A phenylalanine on one of the target's strands marks this site, a patch of leucines and isoleucines edged by charged side chains. The target is a cyclic nucleotide-binding domain-containing protein from Hyphomicrobiales, possibly just one domain of it, and the binder is a helical minibinder of 63 residues.

Target sequence: MNRLTFRKGETISQRDTALTSLMIGRSGVVAIDERDDNETLELSRLAPGDFFGERGVLLGALEFADYRALTAAVIYEVPKDKIAQIMRERPAIAEELALLLDNRTRAEEALHRDDHPHASAHQLALSKRIRQLSMV

Starting binder: MSESEKKAREIFFEIGLRSIDDEDDIKWFLEFVKEELNKSPEGNEILKRLIEDAEKKLEEVKQ

Nothing here is measured in a lab: both the structures and the effects of mutations are computed. Each mutant is built from and compared with the reference, the best design so far. Mutations always refer to the binder.

What happens with K7Y and F12Y, both in the binder's first helix?

Prediction: binding is about the same. Tyr12 keeps the phenylalanine's contacts with target Leu22, Phe51, Glu54 and Leu100 and adds Leu97, so this patch seems to accept either ring. Tyr7 only grazes target Glu96, which Lys7 lies against.

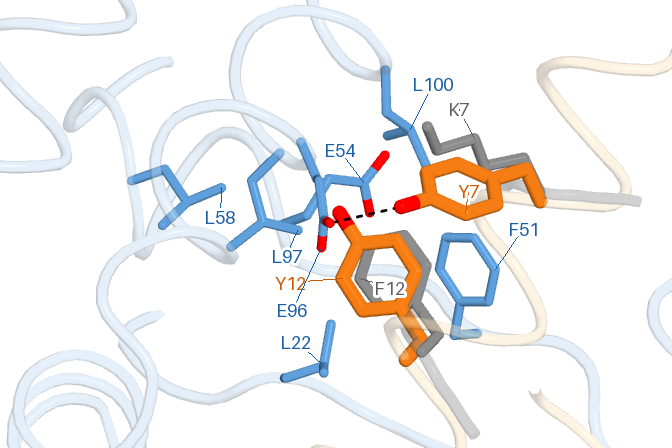
F12Y and K7Y near target Phe51, Glu96 and Leu100, with old side chains gray, new ones orange and target residues blue. Here and below, any dashes link polar atoms that lie close in one sampled model; the text goes by what most predictions agree on, which may be fewer bonds.

How does the first helix take I11Q and E14N?

Prediction: no real change in binding. Gln11 stays against target Glu96 but trades Leu97 for Ile93. Asn14 still touches Ile93 and gives up the salt bridge to target Arg90, which suggests that this charge pair is dispensable.

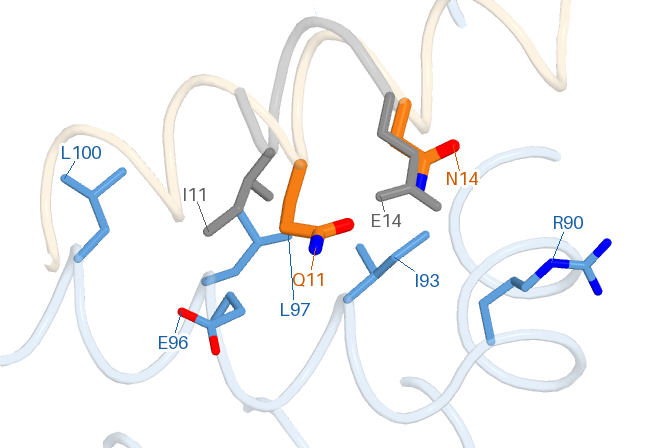
I11Q and E14N with target Arg90, Ile93, Glu96 and Leu97.

What about E14D with R18L, a helical turn apart?

Prediction: binding holds level. The shorter Asp14 keeps the salt bridge to target Arg90 but leaves Ile93. Leu18 rests on target Ile86 and Arg90 as the arginine does, without bringing like charges together, yet the pair shows no net gain.

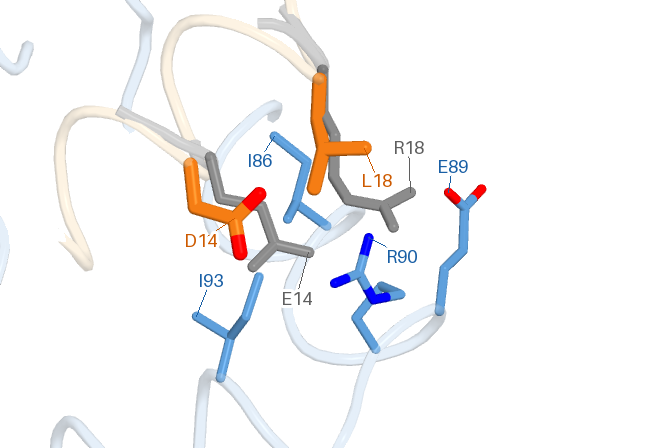
R18L and E14D beside target Ile86, Arg90 and Ile93.

What follows from F12H and S19G in the first helix, plus R49Y in the third?

Prediction: binding is weaker. The mutant cannot be placed reliably, so its contacts are unknown. Histidine is more polar than Phe12 and may suit target Leu22 and Phe51 poorly, while glycine removes the side chain facing Val78 and Lys82. Losing Arg49 should ease repulsion from target Arg90, but the effects cannot be separated.

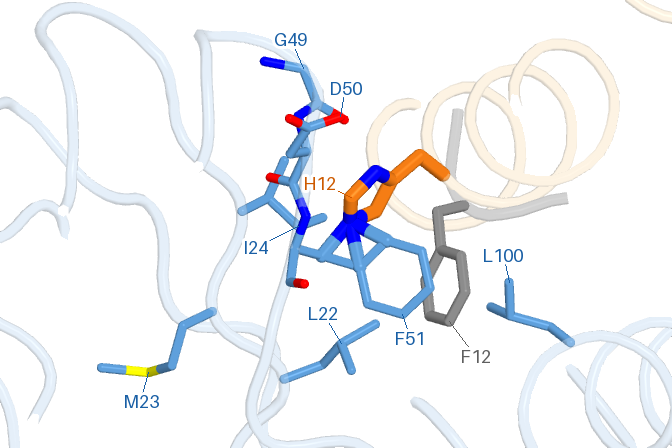
F12H among target Leu22, Phe51 and Leu100.

What do S4L and A8S do near the start of the first helix?

Prediction: binding is essentially unchanged. Leu4 reaches target Asn103, where Ser4 has no steady partner. Ser8 keeps the alanine's contact with target Leu100 and adds a hydrogen bond to Arg104. Such a bond may only replace one made to water.

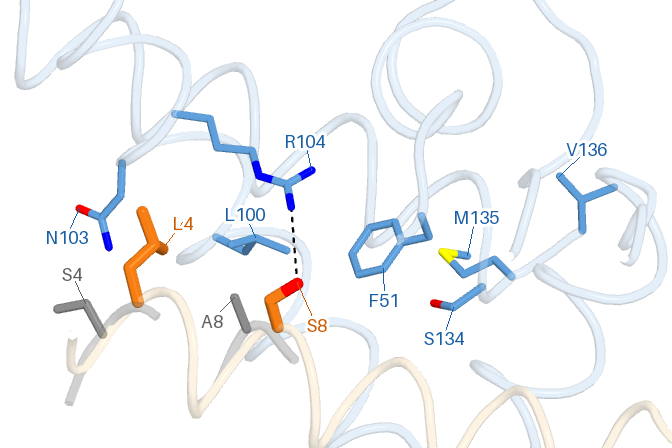
A8S and S4L near target Leu100, Asn103 and Arg104.

How does a mutant with A8L, E14D and S19P fare?

Prediction: much weaker binding. No dependable arrangement of the complex emerges. In the reference, these positions meet target Leu100, Arg90 and Val78, respectively. Proline is the likeliest cause, since it lacks the backbone hydrogen a helix needs and could distort the end that meets Val78 and Lys82.

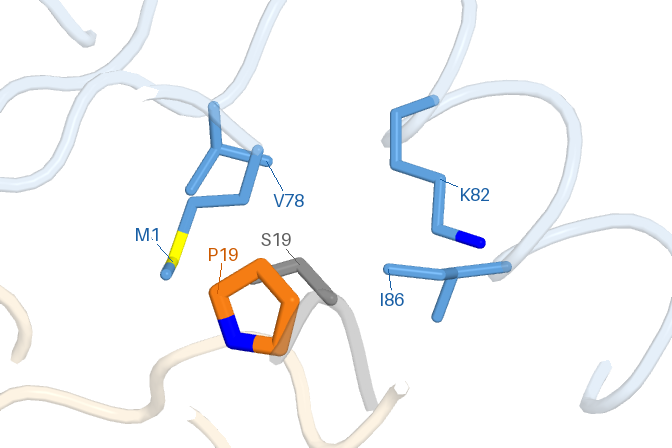
S19P, laid onto the reference pose, by target Val78 and Lys82.

And E5D, I11N and R18W, spread along the first helix?

Prediction: binding weakens. The binder's position becomes uncertain. Asp5 shortens a side chain that touches target Leu133, Asn11 is small and polar where isoleucine meets Leu97, and Trp18 brings bulk toward Ile86. Since glutamine is tolerated at position 11, polarity there is probably not the whole explanation.

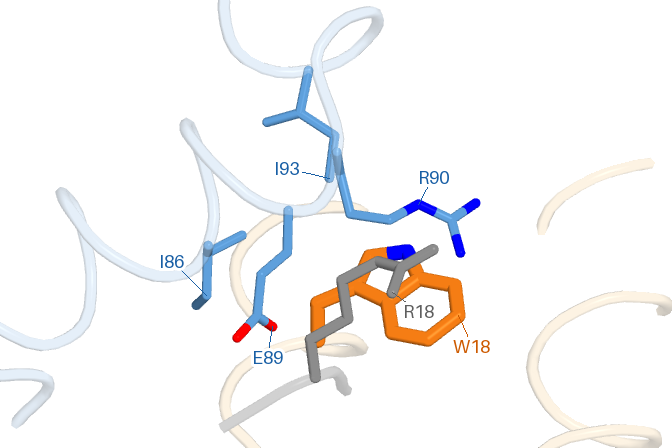
R18W next to target Ile86, Glu89 and Arg90.

What comes of E14K and R18K together with D25E in the second helix?

Prediction: the mutant binds more weakly. It has no trustworthy pose to inspect. Lys14 turns a salt-bridge partner of target Arg90 into a like charge, and Lys18 remains positive. Glu25 keeps its charge, but its extra length may upset the links Asp25 makes to target Arg3, Arg26 and Tyr76.

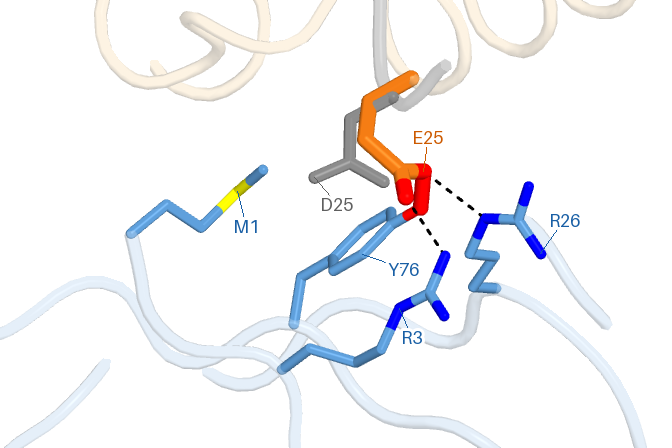
D25E with target Met1, Arg3, Arg26 and Tyr76.

What is the effect of S4T and A8K?

Prediction: binding stays about where it is. Thr4 just brushes target Leu100. Lys8 extends beyond the alanine's reach to Phe51 and forms a salt bridge with Glu54, but also nears the positive Arg104. Attraction and repulsion may cancel.

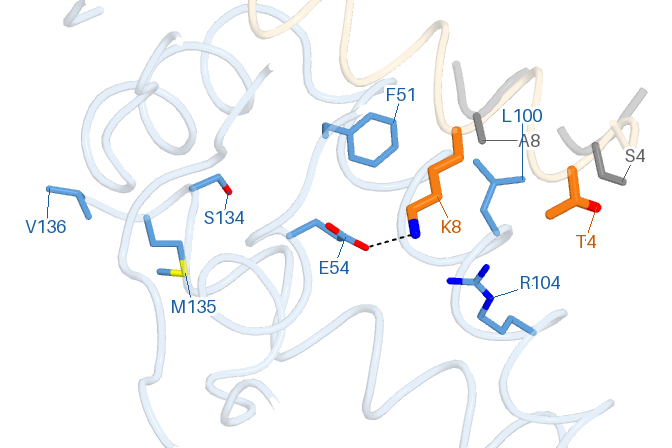
A8K and S4T near target Phe51, Glu54, Leu100 and Arg104.

How about D22N, in the loop after the first helix, with D25L?

Prediction: weaker binding. The docking is too uncertain to read contacts from. In the reference, both aspartates pair with target Arg3, and Asp25 also engages Arg26 and Tyr76. Neutral replacements cannot make those salt bridges, a plausible reason for the loss.

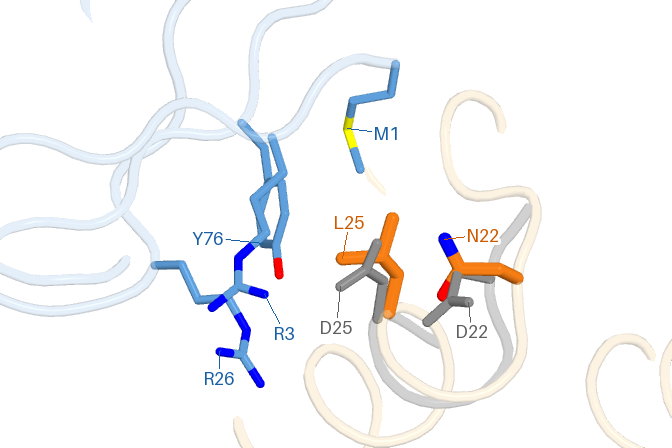
D25L and D22N facing target Arg3, Arg26 and Tyr76.

Where do K7R, F12R and I15P take the design?

Prediction: binding is far weaker. The chains find no convincing fit. Arg12 would put a charge where the ring meets target Leu22 and Phe51, and Pro15 would disturb the helix while replacing the isoleucine against Ile93 and Leu97. Arg7, beside target Glu96, looks the mildest change.

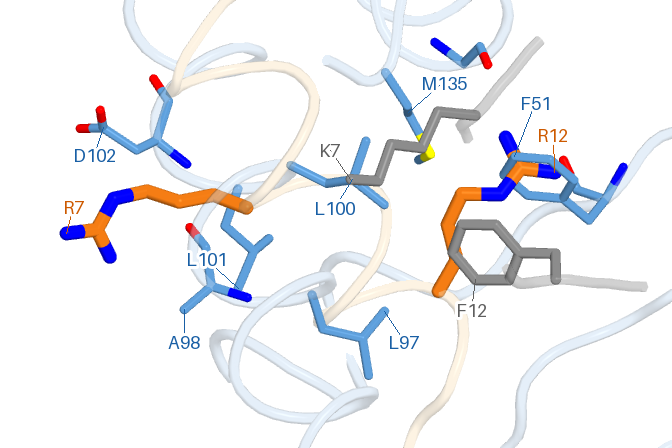
F12R and K7R, laid onto the reference pose, near target Phe51, Leu97 and Leu100.

What happens when G16A joins R18L, late in the first helix?

Prediction: binding is stronger, and this mutant becomes the reference. Ala16 touches target Ile24 and now Met1 only lightly, but alanine favors a helix more than glycine does. Leu18 stays on target Ile86 and removes the positive charge near Arg90. Binder Ser19 also gains a backbone hydrogen bond to target Met1. R18L brings no gain alongside E14D, so Ala16 may matter, though neither mutation is tested alone.

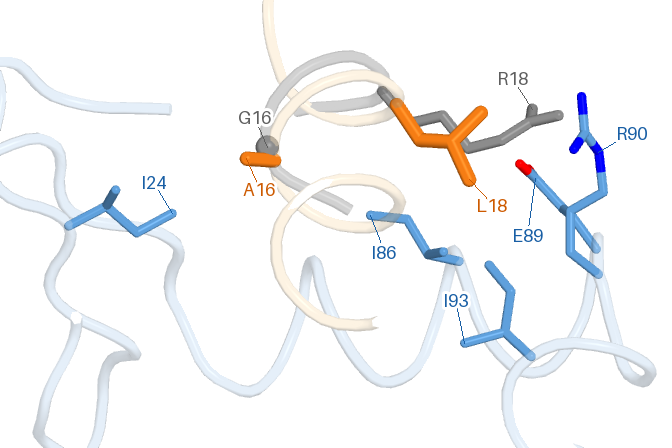
R18L and G16A with target Ile24, Ile86 and Arg90.

How do S4R, A8L and A16L play out along the first helix?

Prediction: much stronger binding, so all three pass into the reference. Arg4 settles on target Leu100, which serine only skims. Leu8 spans Leu100 and Phe51, and Leu16 lies against Ile24 and Tyr76, where alanine hardly reaches the target. Covering more nonpolar surface probably drives the gain, though no single mutation can claim it. The presence of A8L here strengthens the suspicion against proline in the earlier S19P mutant.

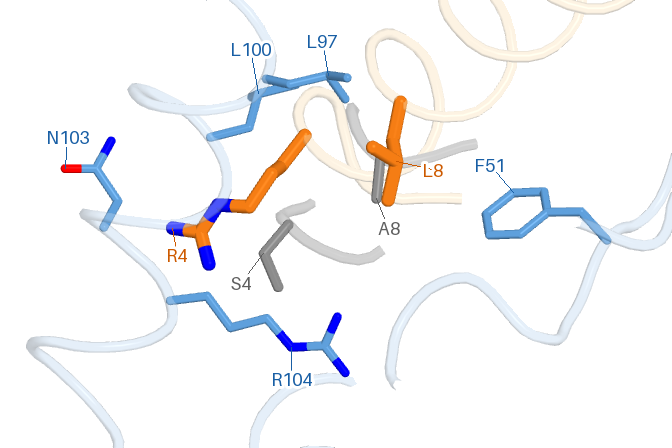
A8L and S4R by target Phe51, Leu100 and Arg104.

What do S19K and D25W do on either side of the loop?

Prediction: binding weakens sharply. Lys19 leaves the serine's contacts with target Met1, Val78 and Lys82 for Ile86 and a salt bridge with Glu89. Trp25 lies on Met1, Ile24 and Tyr76 but loses the salt bridge to Arg3 and the hydrogen bond to Tyr76. Binder Asp24 picks up Arg3, apparently without making up the loss, and binder Leu16 slips off Tyr76.

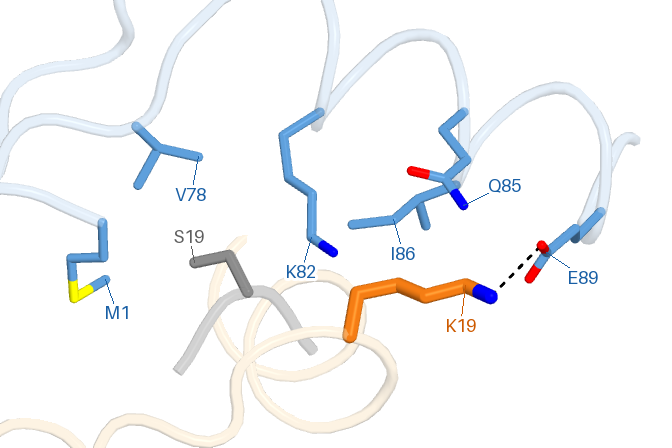
S19K among target Val78, Lys82, Ile86 and Glu89.

What about K7R paired with E14M?

Prediction: binding shows no clear shift. Arg7 keeps the lysine's contact with target Leu100 and adds a salt bridge to Glu96, while Met14 lets go of Arg90 and Ile93. The changes may offset each other, or both may matter little.

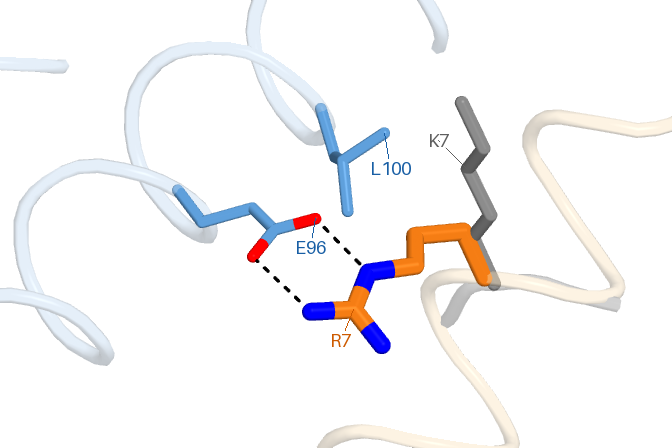
K7R beside target Glu96 and Leu100.

How does the first helix respond to R9Q and S19I?

Prediction: binding strengthens, and both mutations are kept. Gln9, like the arginine, hydrogen-bonds to the backbone of target Gly49 and touches Phe51. Ile19 retains Met1, Val78 and Lys82 and adds Ile86, so a branched nonpolar side chain plausibly fills this spot better, although R9Q may contribute. Elsewhere, binder Phe13 gains target Ile24, and Glu14 loses its salt bridge to Arg90 and sits near the like-charged Glu96.

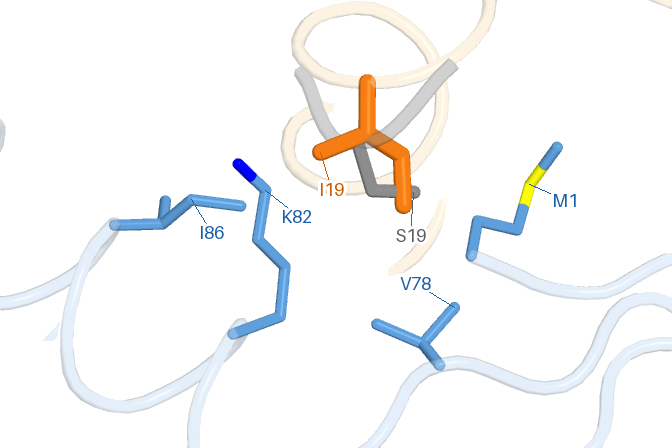
S19I with target Met1, Val78, Lys82 and Ile86.

This mutant is the best overall, with predicted binding far stronger than at the start and a confidently modelled interface. It carries S4R, A8L, R9Q, G16L, R18L and S19I.

Final binder: MSEREKKLQEIFFEILLLIIDDEDDIKWFLEFVKEELNKSPEGNEILKRLIEDAEKKLEEVKQ

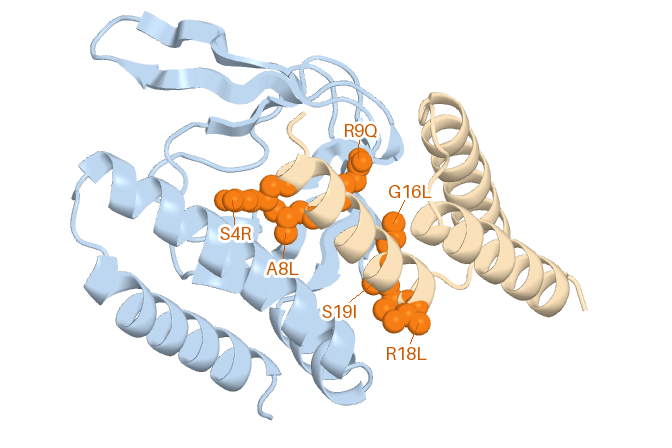
The final complex, with the target pale blue, the binder pale orange and side chains that differ from the start as orange spheres.

The predictions favor a continuous nonpolar face on the binder's first helix. That means leucine at position 8 for target Phe51 and Leu100, phenylalanine or tyrosine at 12 for Leu22 and Phe51, and isoleucine at 15 for Ile86 and Ile93. Further along, they favor leucine at 16 for Ile24 and Tyr76, and isoleucine at 19 for Met1, Val78 and Ile86. Arg4, Gln9 and Leu18 accompany the gains, while positions 7 and 14 accept several side chains.

On the second helix, the predictions favor keeping Asp25 opposite target Arg3, Arg26 and Tyr76, since every mutant that replaces it loses ground, though always with other mutations present. Binder Trp28 also rests on Arg26 and Tyr76 but is untested. With the same caution about combined mutations, the results argue against proline in the first helix, histidine or arginine at 12, and glycine or lysine at 19. Extra salt bridges at the rim bring no clear predicted gain.